Side-chain changes in a nanobody designed against ribosomal protein eL22

The target was eL22, a protein of the large subunit of the eukaryotic ribosome. The site in question brought together helical, strand and loop segments, with a mix of charged, aliphatic and aromatic side chains.

The target sequence was: MVAVRAKVGSRGFTRQRQLAKGKKVFKIDCSIPASDGIFSDDILSNFQQYFQDNVKLNGRKGKLTSKVRVNMRENILSITTTMAYRKKYFKYLTKKFLKKKDLRDWIRILAKGKDTYQLKYFNIQDQEEA

The starting nanobody was: QVQLVESGGGLVQPGGSLRLSCAASGFTFINYVFNWYRQVPGQGLEWVTSIFSRDLPFYADSVKGRFTVSRDNPKSTVSLQMNSLKPEDTGVYYCMARDYVNVDDVHWGQGTQVTVSS

Residues are numbered sequentially along each chain, not by an antibody scheme. All structures and binding effects here came from computation rather than experiment. Each trial changed the reference, the best design up to that point, and was compared with it. The first reference was the starting nanobody, which could not be placed reliably on the target.

Trial 1 made the change I30F in CDR1 and came out behind in the prediction. A branched aliphatic side chain became a larger aromatic one, but neither version had a trustworthy pose from which to read a reason.

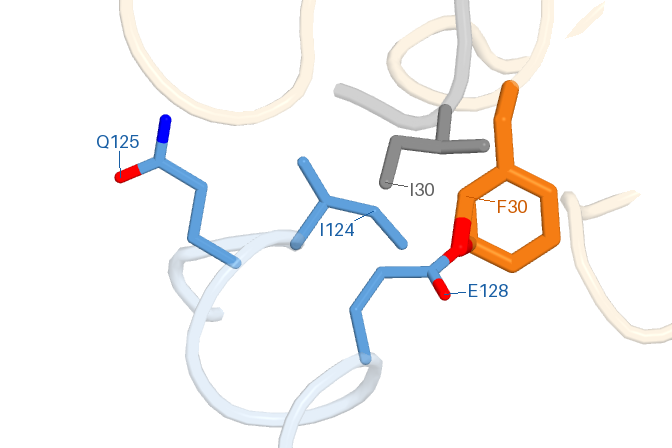
The I30F change near target I124, Q125 and E128, with the old side chain gray, the new one orange and target residues blue. Each close-up shows one of several predicted models, with close polar atoms joined by dashes; the text counts only contacts that most of the models share.

With Y100M in CDR3, trial 2, computed binding went down. A flexible thioether replaced the phenol ring, but the placement remained too uncertain to tie the loss to any contact.

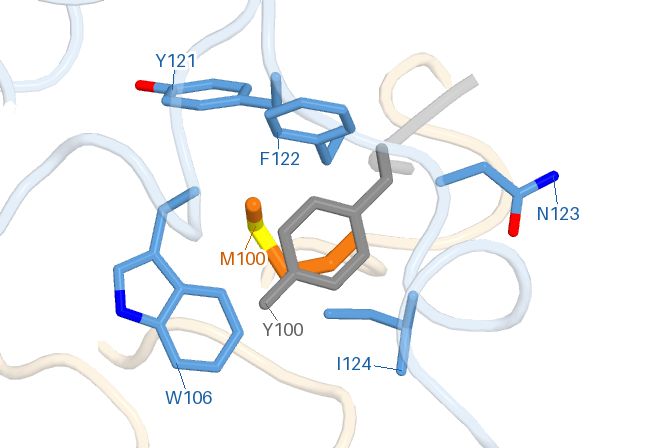
The Y100M change with target W106, Y121, F122, N123 and I124.

Trial 3, S53D in CDR2, left the prediction about where it had been. Trading a hydroxyl for a carboxylate did not settle the pose, and the starting design stayed the reference.

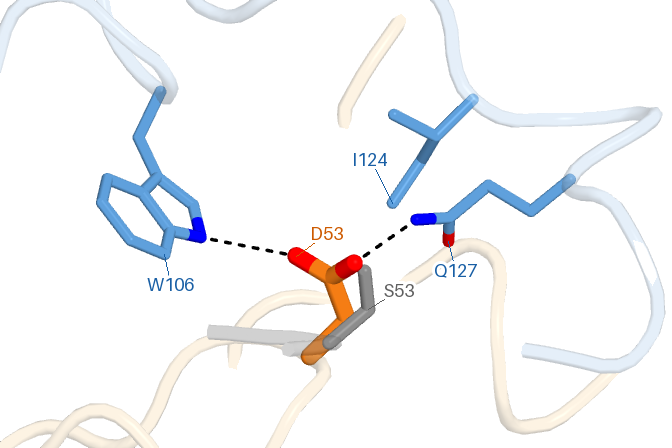
The S53D change beside target W106, I124 and Q127.

R98Y in CDR3, trial 4, was predicted to impair binding. It exchanged a positive charge for an aromatic ring, again without a dependable interface to explain the result.

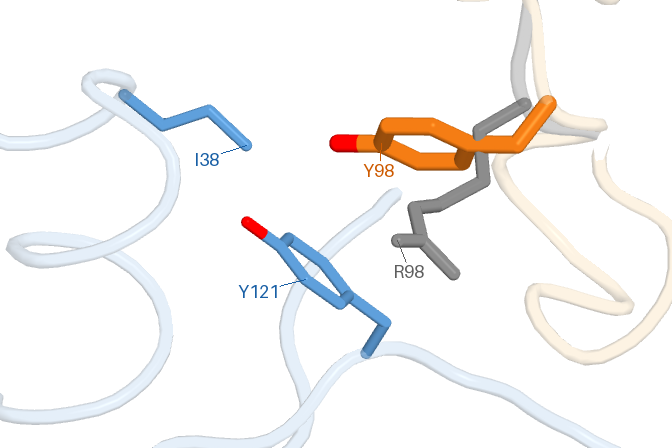
The R98Y change near target I38 and Y121, with the old binder laid onto the new pose.

Trial 5 introduced L56R/F58M in CDR2, and the modelled interface improved. The nanobody now adopted a credible pose. Its R56 lay against target W106 and made a backbone hydrogen bond to it, while M58 settled among target I38, L103 and W106. Arginine often rests well on an indole ring, and methionine can mould itself to an uneven hydrophobic patch. Either could have helped, but the trial did not separate them, and both passed into the new reference.

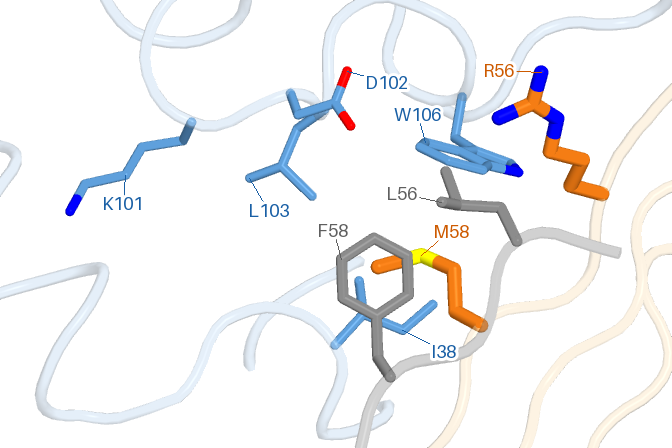
The L56R/F58M changes with target I38, K101, D102, L103 and W106.

In trial 6, V103T in CDR3 came out ahead in the prediction and was kept. Threonine touched target I32 and K120, just as valine had. It has nearly the same shape, and its hydroxyl may have suited the polar surroundings of a lysine, but the contacts themselves did not explain the gain.

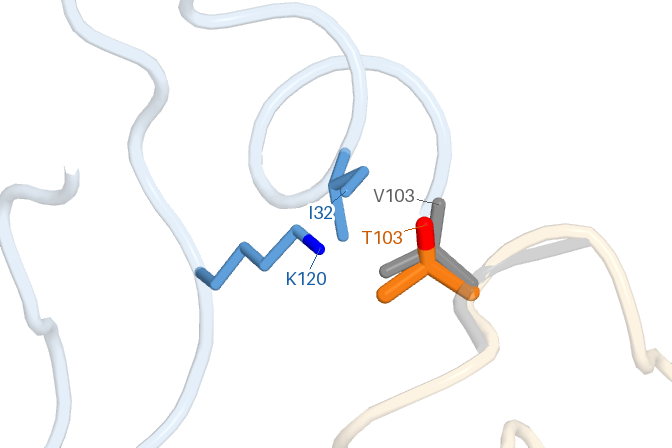
The V103T change beside target I32 and K120.

Trial 7 restored the original CDR2 phenylalanine through M58F and was inferior by the score. In the reference, methionine had touched target I38 and W106, whereas the ring touched I38 and L103. The binder's framework contacts also rearranged: Y37 moved its hydrogen bond from the backbone of target D36 to that of target S35, and W47 left target I38 to lie against D36 and hydrogen-bond to its backbone. The rigid ring perhaps fitted this version of the interface less easily, and methionine stayed.

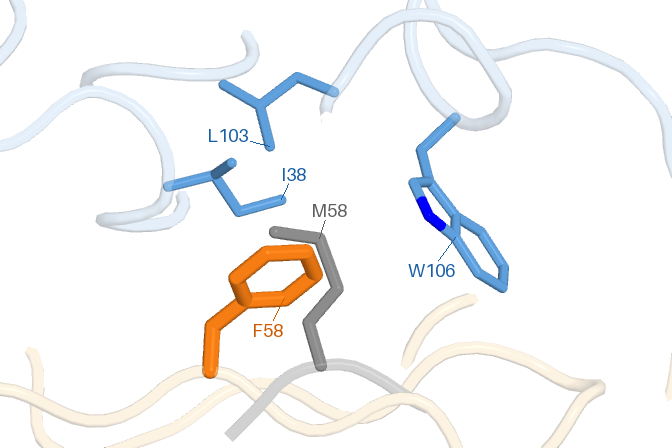
The M58F change among target I38, L103 and W106.

For V33L/M58F, trial 8, computed binding went up sharply, and the pair was carried forward. In CDR1, V33 had touched only target Y121, while the longer leucine also reached target D36. The pose shifted, F58 lay across target G37, I38 and L103, and binder N35 gained a hydrogen bond to target D36. Binder Y37 and W47 switched partners much as in trial 7.

Since M58F alone had been unfavorable, the difference between these two trials belonged to V33L. Its extra reach plausibly helped seat the binder around target D36, although leucine was never tried with methionine at position 58.

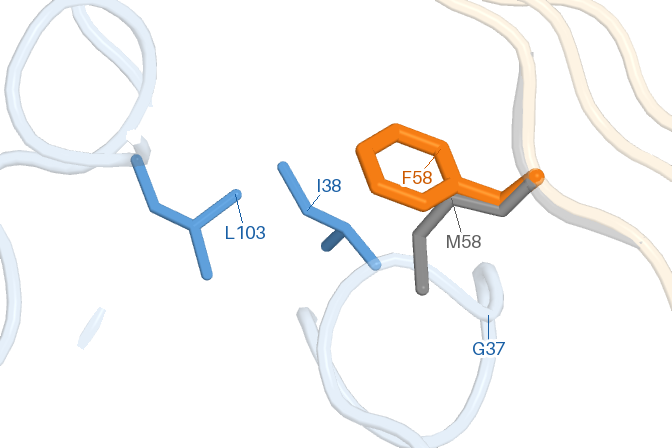
The M58F change with target G37, I38 and L103, the old binder laid onto the new pose.

Trial 9, Y100V, came out far behind in the prediction. The CDR3 tyrosine had spanned target Y121 and Q127, and valine reached only Y121. The effects extended into CDR2, where binder S53 lost its hydrogen bonds to target W106 and Q127, and binder F52 lost contact with target D36. This suggested that the tyrosine also helped hold the neighbouring loop against the target.

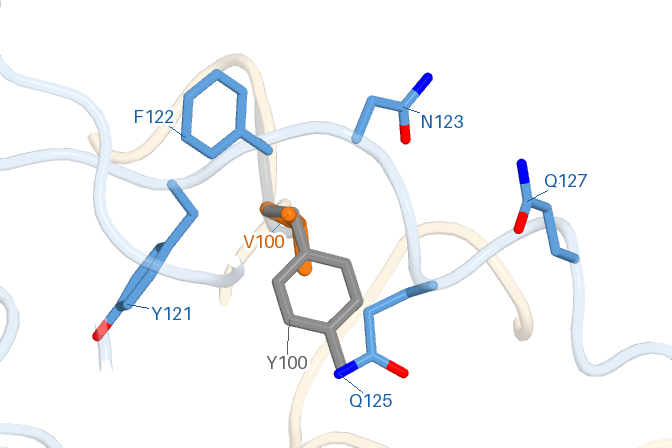
The Y100V change with target Y121, F122, N123, Q125 and Q127.

Under S50H/F58Y in CDR2, trial 10, the modelled interface deteriorated badly. The small S50 had hydrogen-bonded to the backbone of target D36, while histidine instead leaned on target I38 and Y121. Y58 kept target I38 and L103, lost G37 and bonded to the backbone of D102, with which binder R56 also formed a salt bridge. Meanwhile binder L33, N35 and F52 all lost their hold on target D36. The new polar contacts apparently could not repay that disruption, though neither change could be blamed alone.

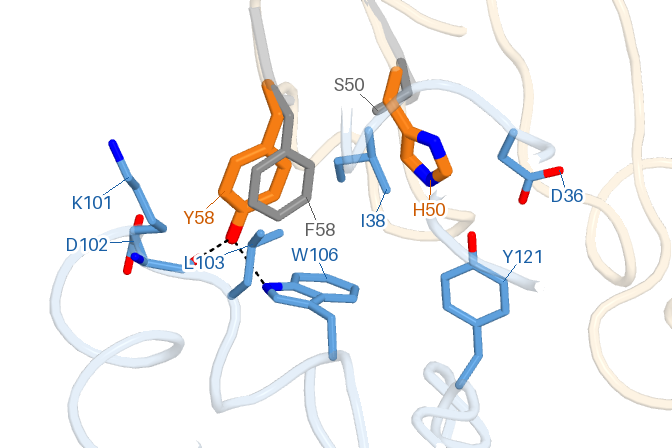
The S50H/F58Y changes near target D36, I38, D102, L103 and Y121, with the old binder laid onto the new pose.

Trial 11 made F52L/R54Y, also in CDR2, and was predicted to impair binding. Leucine kept the phenylalanine's contacts with target I38, W106 and Y121 but missed D36. R54 had formed a salt bridge with target D105 and rested on W106, and tyrosine gave up both to touch target Q127, which binder Y100 no longer reached. The smaller hydrophobic surface, the lost charge pair or both could have accounted for the decline.

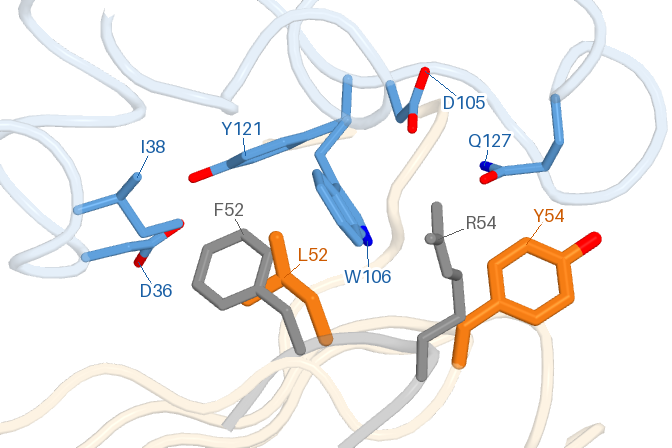
The F52L/R54Y changes with target D36, I38, D105, W106, Y121 and Q127.

With R98K in trial 12, computed binding went down steeply. Like arginine, lysine hydrogen-bonded to target S35 and lay against target D36 in a salt bridge, so the direct contacts did not explain so large a drop. Elsewhere, binder F52 lost target D36 and binder F58 lost target G37, while contacts appeared at target I124 and E128. The broad, flat guanidinium may have supported a geometry that lysine's amine could not.

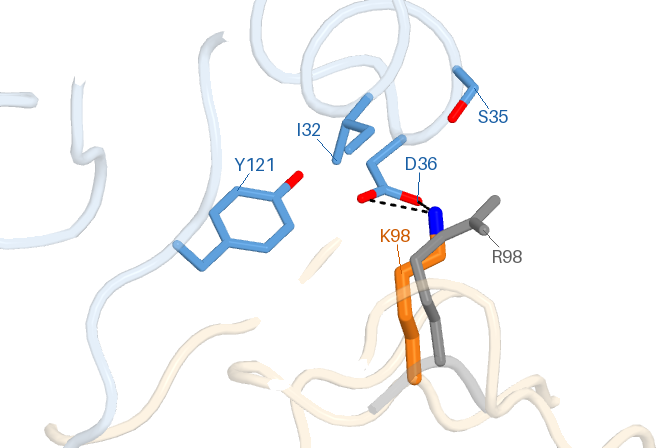
The R98K change beside target I32, S35, D36 and Y121.

Trial 13, Y100R, was far inferior by the score. Arginine abandoned the tyrosine's partners, target Y121 and Q127, to run along target I124 and Q125 and hydrogen-bond to the I124 backbone. Binder R54 picked up target D126, but the S53 hydrogen bonds and the contact of F52 with target D36 disappeared, as they had with valine. Length and fresh contacts seemed a poor substitute for the ring.

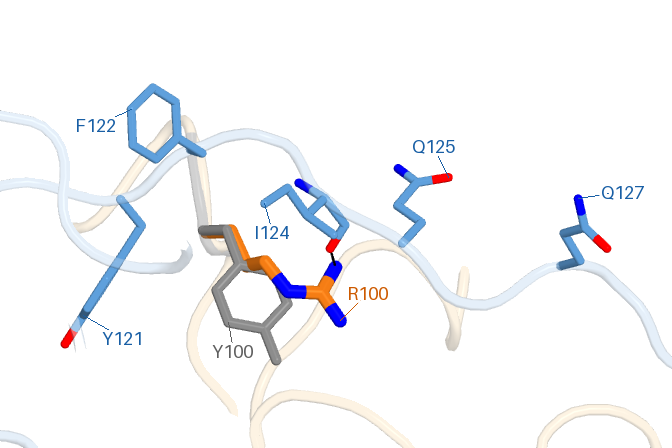
The Y100R change with target Y121, F122, I124, Q125 and Q127.

The pair N31D/Y100G, trial 14, was predicted to impair binding severely. CDR1 position 31 only grazed target I124 with either side chain, and G100 merely brushed target Y121 and I124. The same S53 and F52 contacts were lost again. Removing the tyrosine was the likelier cause, given the earlier trials, but the added negative charge was not tested separately.

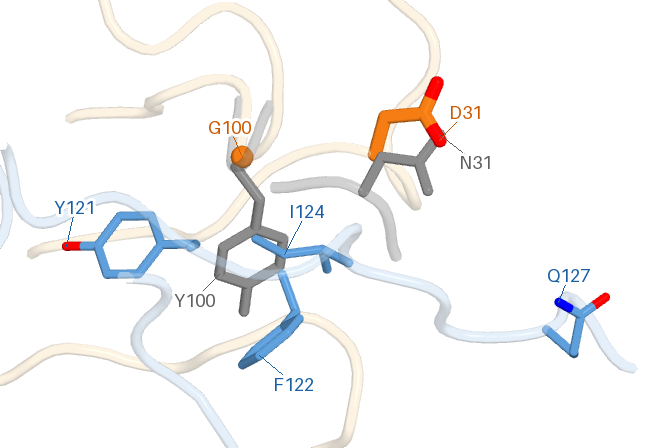
The N31D/Y100G changes near target Y121, F122, I124 and Q127.

Trial 15 placed N35W in CDR1, and the modelled interface deteriorated greatly. Asparagine had hydrogen-bonded to target D36. Tryptophan bonded to that residue's backbone and pressed against both it and target Y121, but the pose shifted. Binder L33 came away from target D36, and binder Y37 and S50 lost their hydrogen bonds to the backbone of target S35 and D36, respectively. The indole was probably too bulky for this closely fitted polar network.

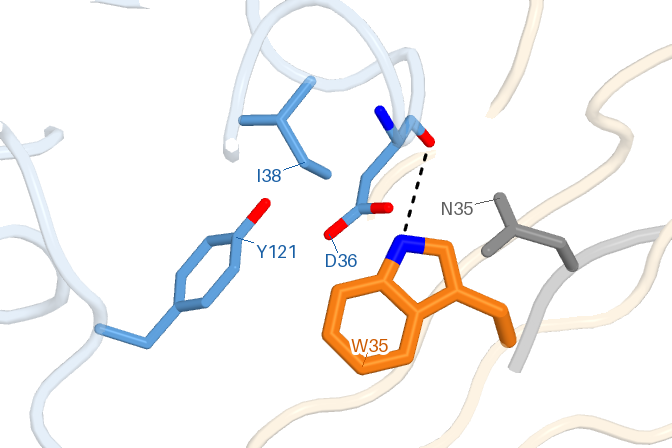
The N35W change with target D36, I38 and Y121.

In trial 16, I30V/Y100A came out behind in the prediction. Binder I30 had only skimmed target I124, whereas valine touched target Q125. Alanine contacted target Y121 and I124 but lost the tyrosine's Q127, and the familiar S53 and F52 losses recurred, although F52 gained target I124. The decline was milder than in trials 9, 13 and 14, but it was unclear which change had softened it.

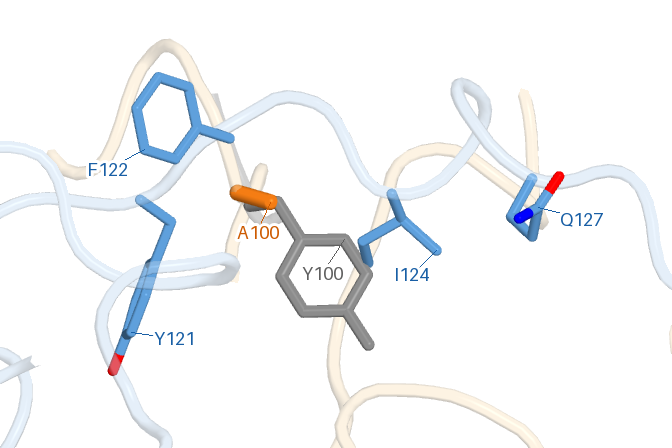
The Y100A change beside target Y121, F122, I124 and Q127.

Trial 17, I30R, was predicted to improve binding and was kept. Where isoleucine had scarcely met target I124, arginine lay against it and formed a salt bridge with target E128. An aliphatic stem ending in a positive charge seemed well matched to a hydrophobic residue with an acid nearby.

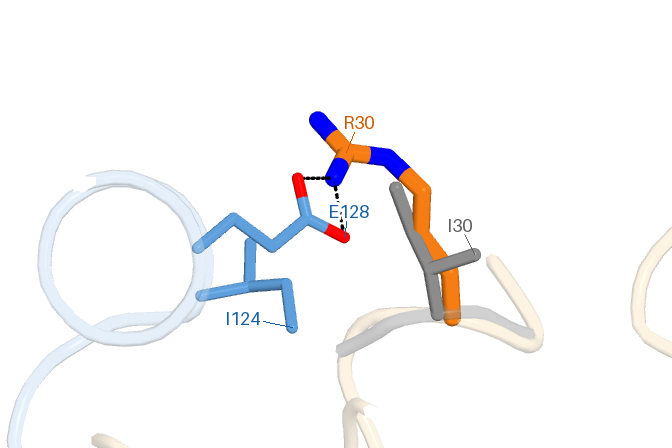
The I30R change with target I124 and E128.

The design from trial 17 was the best overall, far ahead of the start in the prediction and with a confidently modelled interface. It carried I30R/V33L/L56R/V103T, position 58 having returned to phenylalanine.

Its sequence was: QVQLVESGGGLVQPGGSLRLSCAASGFTFRNYLFNWYRQVPGQGLEWVTSIFSRDRPFYADSVKGRFTVSRDNPKSTVSLQMNSLKPEDTGVYYCMARDYVNTDDVHWGQGTQVTVSS

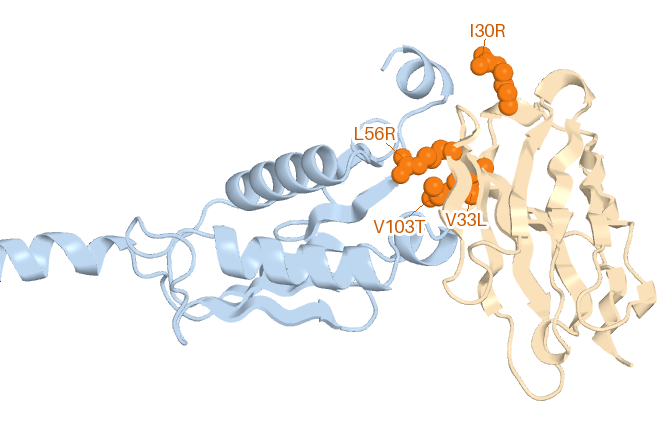
The whole final complex, with the target pale blue, the binder pale orange and the side chains that differ from the start as orange spheres.

The predictions favored a binder that enclosed target S35 and D36 while covering the hydrophobic surface of I38, L103, W106 and Y121. Around the aspartate, the binder used arginine at 98 for the salt bridge, small hydrogen-bonding side chains at 35 and 50, and leucine at 33, supported by framework Y37 and W47. Binder F52 and R56 covered target W106, and F58 covered I38 and L103, though that ring was favored over methionine only when introduced with L33. Tyrosine at binder position 100 was preferred to every replacement tried, apparently bracing the hydrogen bonds from S53 to target W106 and Q127. Further out, the favored binder had threonine at 103 and arginines at 30 and 54, the latter pair facing target E128 and D105.

The predictions argued against removing the ring at binder position 100, treating lysine as equivalent to arginine at 98, or adding bulk at 35. Less certainly, because the changes came in pairs, they also disfavored enlarging S50 or giving up F52 and R54. New contacts elsewhere did not appear to compensate for loosening the modelled fit around target D36.